Side-chain substitutions in a nanobody against a turtle peptidase M1 C-terminal domain protein

This site asks a binder to cover a largely helical surface where hydrocarbon side chains lie among charged ones, and so to bury nonpolar surface without leaving a charge unpaired. The target is the peptidase M1 leukotriene A4 hydrolase/aminopeptidase C-terminal domain-containing protein of Chrysemys picta bellii, possibly represented here by a single domain. All structures and binding outcomes below are computer predictions, not measurements.

Target sequence: MTLSNACVALSQRWIKGKESDLCSFGSADLKDLSSHQLIEFLTLLLLEAPLPVSYVNRMQEVYNFNAVNNSEIRFRWLRLCIQAKWEEAIPWALKMATEQGLTYYRASIAF

Starting nanobody (VHH) sequence: QVQLQESGGGLVQAGGSLRLSCAASGSTSSILFIGWYRQAPGKEREQVAGIAFSGRTEYADSVKGRFTISRDNDTVYLQMNSLKPEDTAVYYCAALALEEGALGGFALYWGQGTQVTVSS

The two are predicted to dock like this:
Amino acid sequence: MTLSNACVALSQRWIKGKESDLCSFGSADLKDLSSHQLIEFLTLLLLEAPLPVSYVNRMQEVYNFNAVNNSEIRFRWLRLCIQAKWEEAIPWALKMATEQGLTYYRASIAF
Amino acid sequence: QVQLQESGGGLVQAGGSLRLSCAASGSTSSILFIGWYRQAPGKEREQVAGIAFSGRTEYADSVKGRFTISRDNDTVYLQMNSLKPEDTAVYYCAALALEEGALGGFALYWGQGTQVTVSS
């Protein structure tokens, strides 16, 4: 399995997994994955139907994406949480939008 | 993209009431949260109240028990009771929305504001 295939395989485990499989996930799943591969992993999840809130709660428990400072990872993670209707992520999304709000606001106006 | 229009501001005596409205238009199905914010001269803008798409509400401590936020379709209301001079400010509504596409981020849209003045 190539490194790119590892991102696809992990995303498929989350997408196709049953709730009873949630205990099989752990921090070791991210071992040897780069930031680019984590971005790709989250992107693949975002292309599917929203995950149940229990899945994103488990993902935070084992992967701790809330602590990641990379904005590309943070944007995708927060979007995934909010699409799952994990409303506790709304304050974090507001903070991120506020820090970048003039950029998004001006870009929307310009185009 | 989302447009917001506030209304209902005005001059009121202390102890009085006002009801603010925030009408959202445009891509309103993408809205996750609408909040009311206020800014008094010389002070930073602060969140007063907010309502999520599920109907969950939140309030600043300074307004709990006096202000009530509610939603009817694409219009959000702020009922302000027992108004005090320190509530004097320009009140803004803001909407947090998802940008289109799976790779999009978040956008925060602001209204133009409505003045609330509470006289002693």

Numbering is sequential along each chain, with no antibody scheme applied. At the start, the binder's CDR1 loop rests on target Ile82, Ile90 and Leu94, CDR2 meets target Lys85 and Glu87, and CDR3 lies across the helices, hydrogen bonding through its backbone to target Arg79. Each trial makes one substitution in the binder and is compared with the running best, initially the starting design.

Trial 1 makes Leu103Asn in CDR3, where the leucine packs against target Thr43. The prediction points to little change in affinity, and the substitution is not kept. Asparagine gives up that packing and hydrogen bonds to target Arg76, so the position appears to accept a polar contact in place of a nonpolar one.

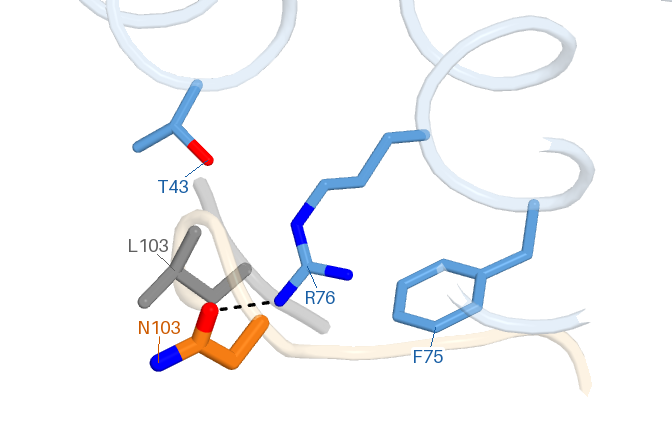
Leu103Asn is shown with the old side chain in gray, the new one in orange, and target Thr43, Phe75 and Arg76 in blue. These views use one predicted model apiece and draw its polar contacts as dashes; the text goes by what most predictions agree on, which may be fewer bonds.

In trial 2, Leu96Gln replaces a CDR3 leucine that sits against target Ala93 and Leu94. The substitution makes predicted binding weaker and is dropped. The variant has no reliable modelled placement, so its contacts are unknown. A plausible cause is that an amide loses its bonds to water and finds no replacement on this hydrocarbon patch.

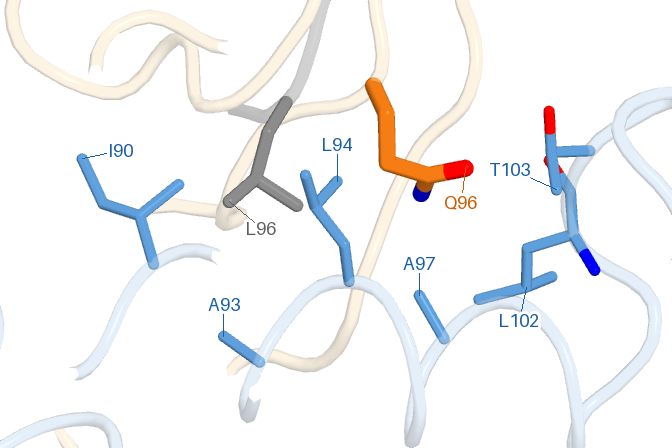
Leu96Gln is shown near target Ile90, Ala93, Leu94 and Ala97.

Trial 3, Phe106Met, removes a CDR3 ring that contacts target Phe75, Leu78, Arg79, Ile82 and Ala93. With methionine, computed binding comes out about equal to that of the running best, which stands. The new side chain retains only Ala93, and binder Leu103 leaves target Thr43. The contacts do not explain why so much packing is lost at so little cost.

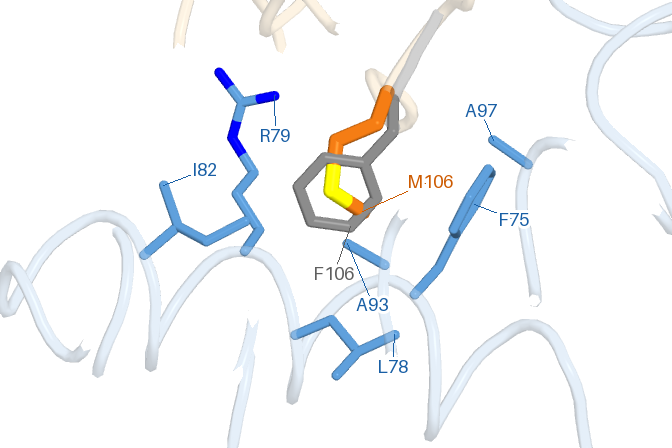
Phe106Met is shown among target Phe75, Leu78, Arg79, Ile82 and Ala93.

Trial 4 introduces Leu108Asp at a CDR3 residue that only grazes target Leu94, Ala97 and Thr98. Predicted binding drops sharply, and leucine stays. No dependable structure of the complex emerges. A carboxylate may be costly to strip of water beside these uncharged residues, even where the original contact is light.

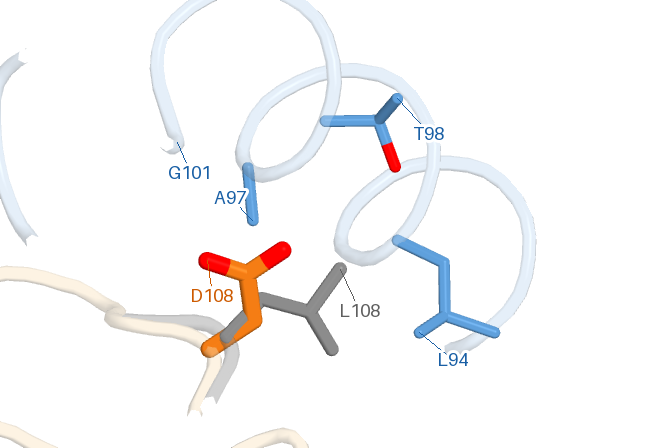
Leu108Asp, with the variant laid onto the earlier design's pose, is shown beside target Leu94, Ala97 and Thr98.

Trial 5 tests Leu96Ser, again at the leucine lying on target Ala93 and Leu94. Modelled binding by this variant trails that of the running best by a wide margin, and it is discarded. Its position on the target is uncertain. Serine is both polar and short, so it probably shares glutamine's mismatch while also leaving the patch uncovered.

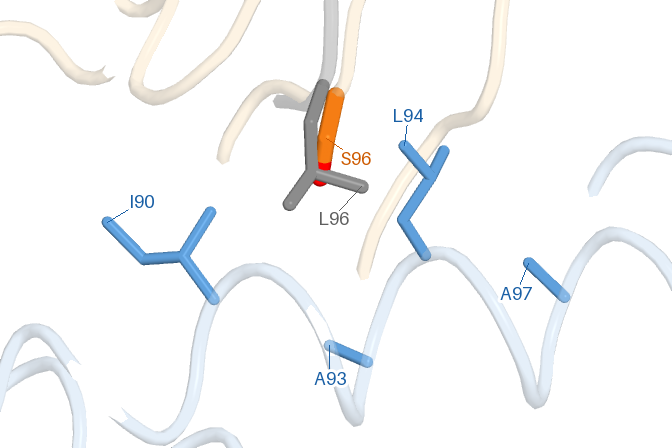
Leu96Ser is shown near target Ile90, Ala93, Leu94 and Ala97.

In trial 6, Leu103Phe puts a ring in place of the leucine that meets target Thr43. The expected effect on affinity is negligible, and the running best is unchanged. Phenylalanine keeps the Thr43 contact. Since an amide and a ring fare alike, the position probably has room to spare and little chemical preference.

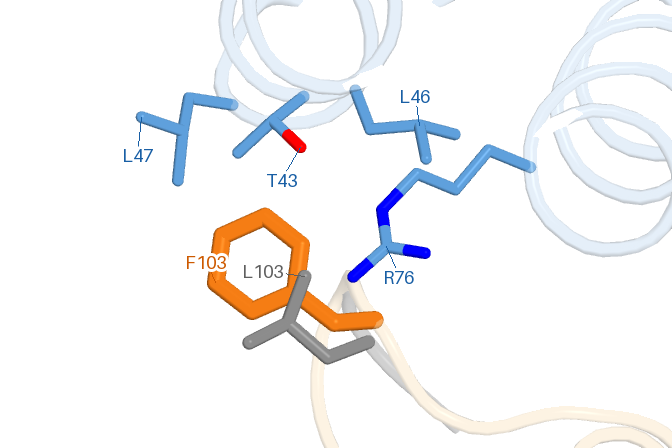
Leu103Phe is shown with target Thr43, Leu46, Leu47 and Arg76.

Trial 7, Leu108Tyr, enlarges the side chain that brushes target Leu94, Ala97 and Thr98. Tyrosine makes predicted binding weaker and is not retained. The complex cannot be modelled with confidence. Together with the aspartate result, this suggests a space that suits a nonpolar side chain of moderate size.

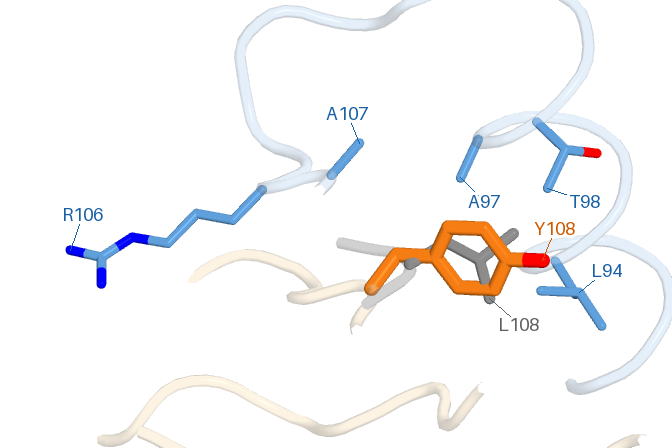
Leu108Tyr is shown near target Leu94, Ala97 and Thr98.

Trial 8 makes Leu98Phe in CDR3, where leucine rests on target Arg79. With this substitution, computed binding is much the same as for the running best, so leucine remains. The ring also rests on Arg79, while binder Phe106 loses its contact with that arginine. One contact may simply offset the other.

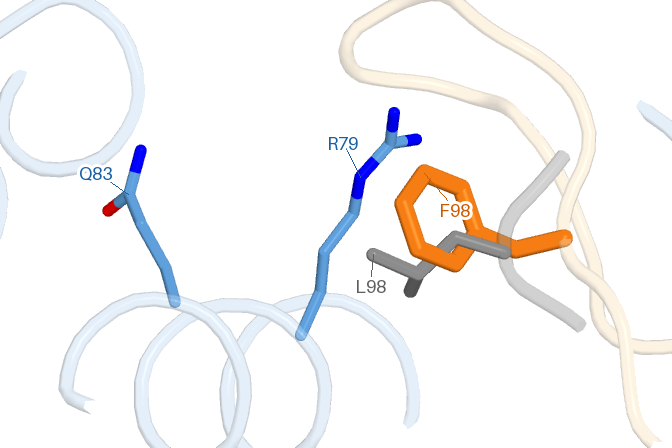
Leu98Phe is shown beside target Arg79 and Gln83.

In trial 9, Ala102Pro alters a CDR3 residue in marginal contact with target Leu46, Leu47 and Arg79. Predicted binding stays level, and the substitution is set aside. Proline makes no persistent contact with the target, although binder Tyr109 now packs against target Arg106. The loop seems to tolerate a more constrained backbone here without profiting from it.

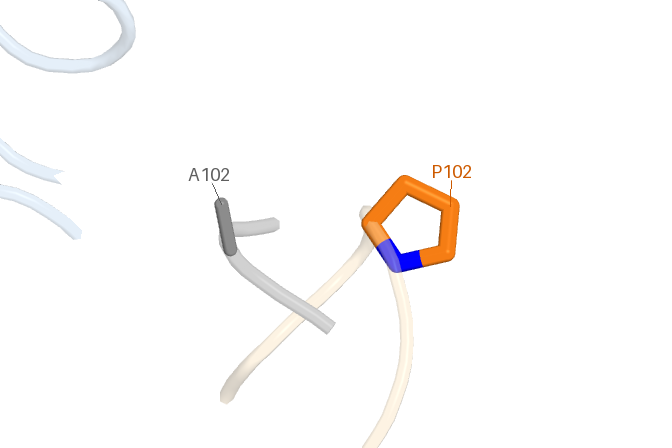
Ala102Pro is shown with the old binder laid onto the new pose and no target residue close enough to be drawn.

Trial 10 introduces Ala52Tyr in CDR2, where the methyl group scarcely reaches target Glu87 and Ile90. Modelled binding by the variant surpasses that of the starting design, and it becomes the running best. Tyrosine packs against both residues, probably filling space that alanine leaves open. CDR3 contacts change too: binder Leu98 gains target Ile82 and binder Leu103 gains target Leu47, while binder Phe106 loses Arg79 and Ile82. The benefit may therefore extend beyond the ring itself.

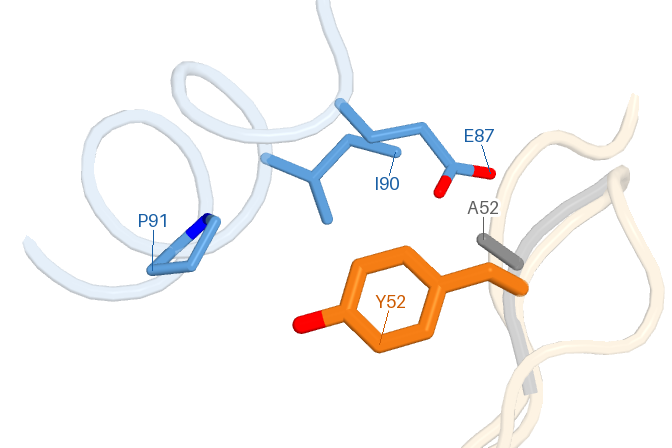
Ala52Tyr is shown with target Glu87, Ile90 and Pro91.

Trial 11 makes Leu108Phe on the Tyr52 design, in which the leucine packs against target Leu94. The prediction indicates a loss of affinity, and leucine is kept. Phenylalanine still meets Leu94, and binder Phe106 regains target Arg79 and Ile82, but binder Leu98 leaves Ile82 and binder Ala107 leaves target Tyr104. Both aromatic replacements at position 108 fall short, which implicates bulk or shape more than tyrosine's hydroxyl.

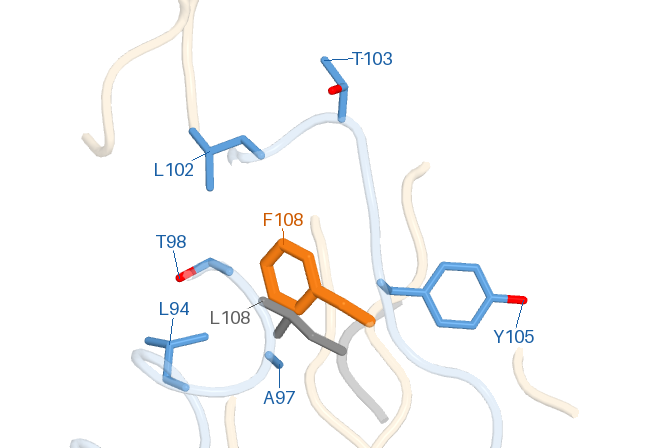
Leu108Phe is shown near target Leu94, Ala97, Thr98 and Tyr105.

In trial 12, Phe106Tyr adds a hydroxyl to the ring that currently touches target Phe75, Leu78 and Ala93. This makes no appreciable difference to predicted binding and is not carried forward. Tyrosine keeps Phe75 and Ala93 and exchanges Leu78 for Arg79 and Ile82. As with methionine, the pocket appears to accept a different large, mostly nonpolar side chain.

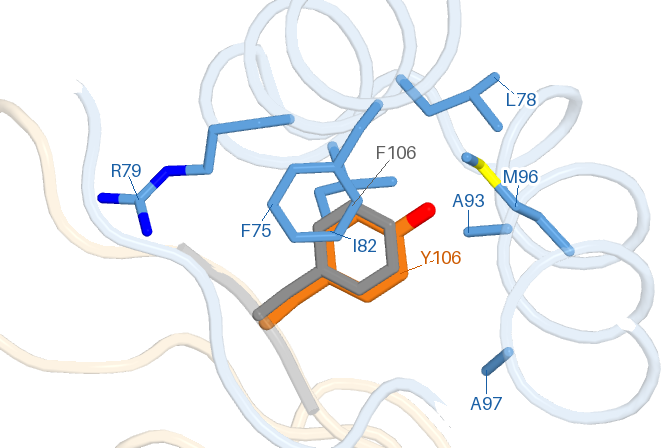
Phe106Tyr is shown among target Phe75, Leu78, Arg79, Ile82 and Ala93.

Trial 13, Leu96Asp, replaces a leucine that now contacts target Ile90 as well as Ala93 and Leu94. With aspartate, computed binding comes out far weaker than for the running best, which is retained. The variant finds no well-defined placement. Glutamine, serine and aspartate all lose ground here, consistent with a need for hydrocarbon against hydrocarbon.

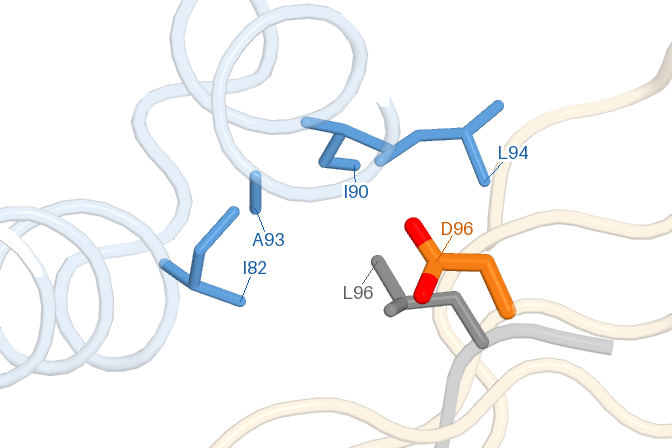
Leu96Asp is shown near target Ile82, Ile90, Ala93 and Leu94.

Trial 14 makes Leu32Glu in CDR1, where leucine lies against target Ile82. Predicted binding rises, and this variant, carrying Glu32 and Tyr52, becomes the running best. Glutamate preserves the Ile82 packing and adds a salt bridge to target Lys85. It probably suits this boundary because its methylene groups can cover the isoleucine while its charge finds a partner. Elsewhere, binder Leu98 gains target Gln83, binder Phe106 regains target Arg79, and binder Phe53 loses target Ile90.

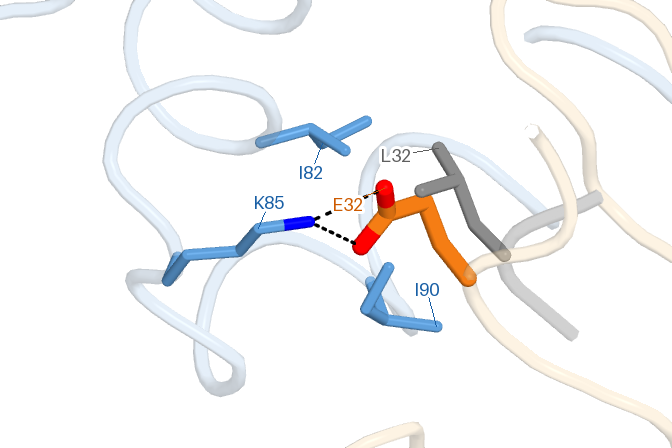
Leu32Glu is shown with target Ile82, Lys85 and Ile90.

In trial 15, Gly105Asn adds a side chain to a CDR3 residue whose backbone hydrogen bonds to target Arg79. Modelled binding resembles that of the running best, and glycine stays. Asparagine keeps the bond and packs on target Phe75. Binder Ala102 gains a backbone bond to Arg79, while binder Leu98 loses target Gln83. The tolerance probably reflects a contact that depends on the main chain.

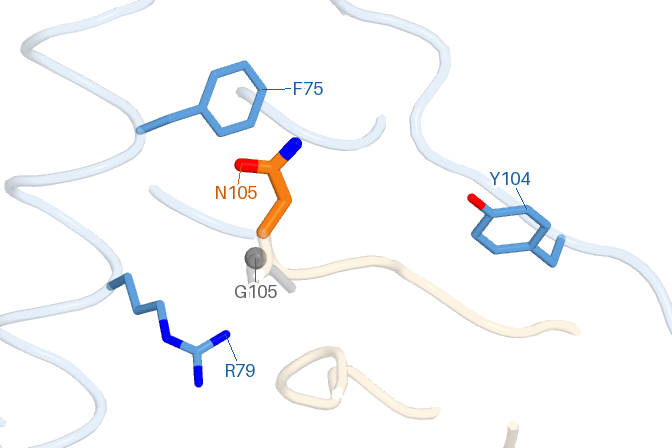
Gly105Asn is shown near target Phe75, Arg79 and Tyr104.

Trial 16, Phe33Ser, removes a CDR1 ring that spans target Ile90 and Leu94. Affinity is expected to fall, so phenylalanine is kept. Serine reaches only Ile90. In CDR2, binder Phe53 loses target Lys85, and binder Arg56 loses its salt bridge to target Glu87. The ring may both cover the nonpolar patch and help position the neighbouring loop.

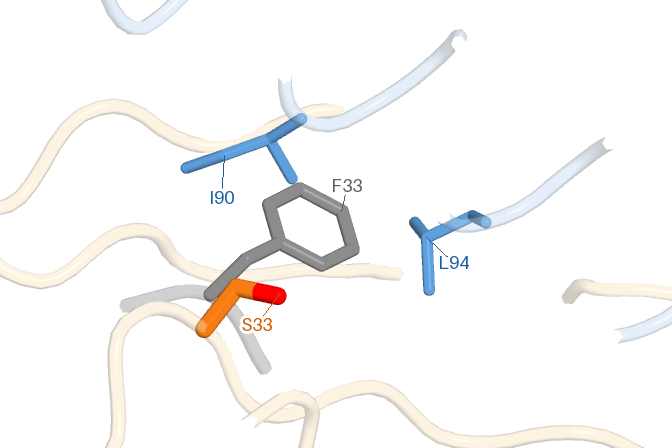
Phe33Ser is shown beside target Ile90 and Leu94.

Trial 17 makes Leu98Tyr, at a leucine now packed against target Arg79, Ile82 and Gln83. The substitution makes predicted binding much weaker and is dropped. Tyrosine touches the same residues, but the binder shifts on the target. Binder Glu99 loses its backbone bond to Arg79, and binder Leu103 leaves target Thr43 and Leu47. Because phenylalanine is tolerated in the starting design, ring size alone is an insufficient explanation. The hydroxyl, or a closer fit after the retained substitutions, could be responsible.

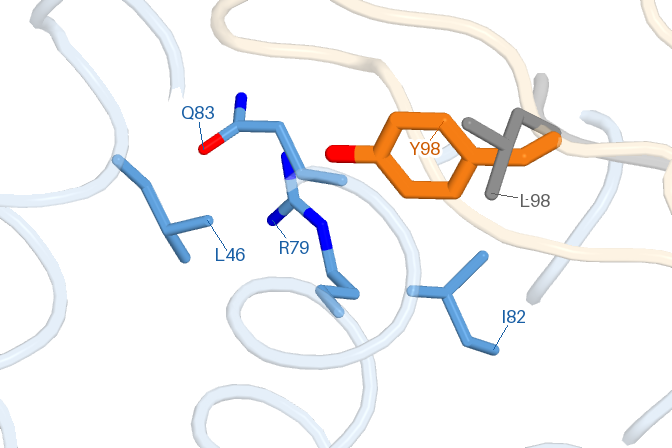
Leu98Tyr is shown with target Leu46, Arg79, Ile82 and Gln83.

The best design overall is that of trial 14, which combines Ala52Tyr and Leu32Glu. Its predicted binding is far stronger than that of the starting design, and its interface is modelled with confidence.

Final sequence: QVQLQESGGGLVQAGGSLRLSCAASGSTSSIEFIGWYRQAPGKEREQVAGIYFSGRTEYADSVKGRFTISRDNDTVYLQMNSLKPEDTAVYYCAALALEEGALGGFALYWGQGTQVTVSS

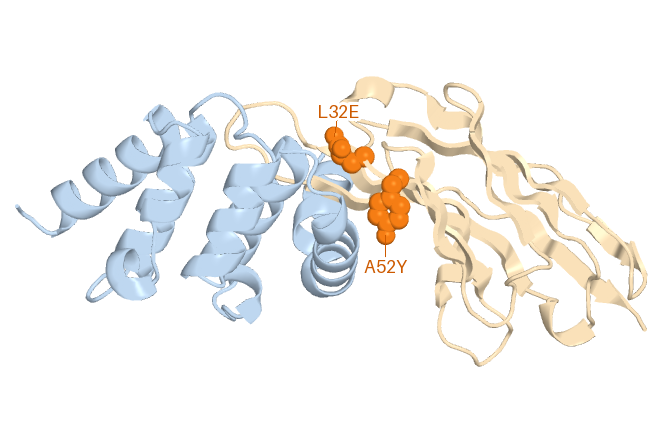
The whole final complex shows the target in pale blue and the binder in pale orange, with the substituted side chains, Glu32 and Tyr52, as orange spheres.

For this target, the predictions favor nonpolar cover over Ile90, Ala93 and Leu94, supplied by binder Phe33, Leu96 and Leu108. At the polar border of that patch, they favor a large ring at binder position 52 against target Glu87 and Ile90, and a glutamate at position 32 that lies on target Ile82 and pairs with Lys85. Binder Ser54 and Arg56 provide polar partners for target Glu87, and the backbone of binder Glu99, Gly101, Gly104 and Gly105 holds target Arg79, although these contributions are not tested in isolation. Binder position 106 accepts each large, mostly nonpolar side chain tried, and positions 102, 103 and 105 tolerate the changes made without a predicted gain.

The predictions disfavor polar or charged side chains at binder position 96, aspartate or an aromatic ring at 108, serine in place of the ring at 33, and tyrosine at 98, where leucine fits against target Arg79, Ile82 and Gln83. An added charge is favored where the target offers an opposite one within reach, and disfavored where it faces mainly hydrocarbon.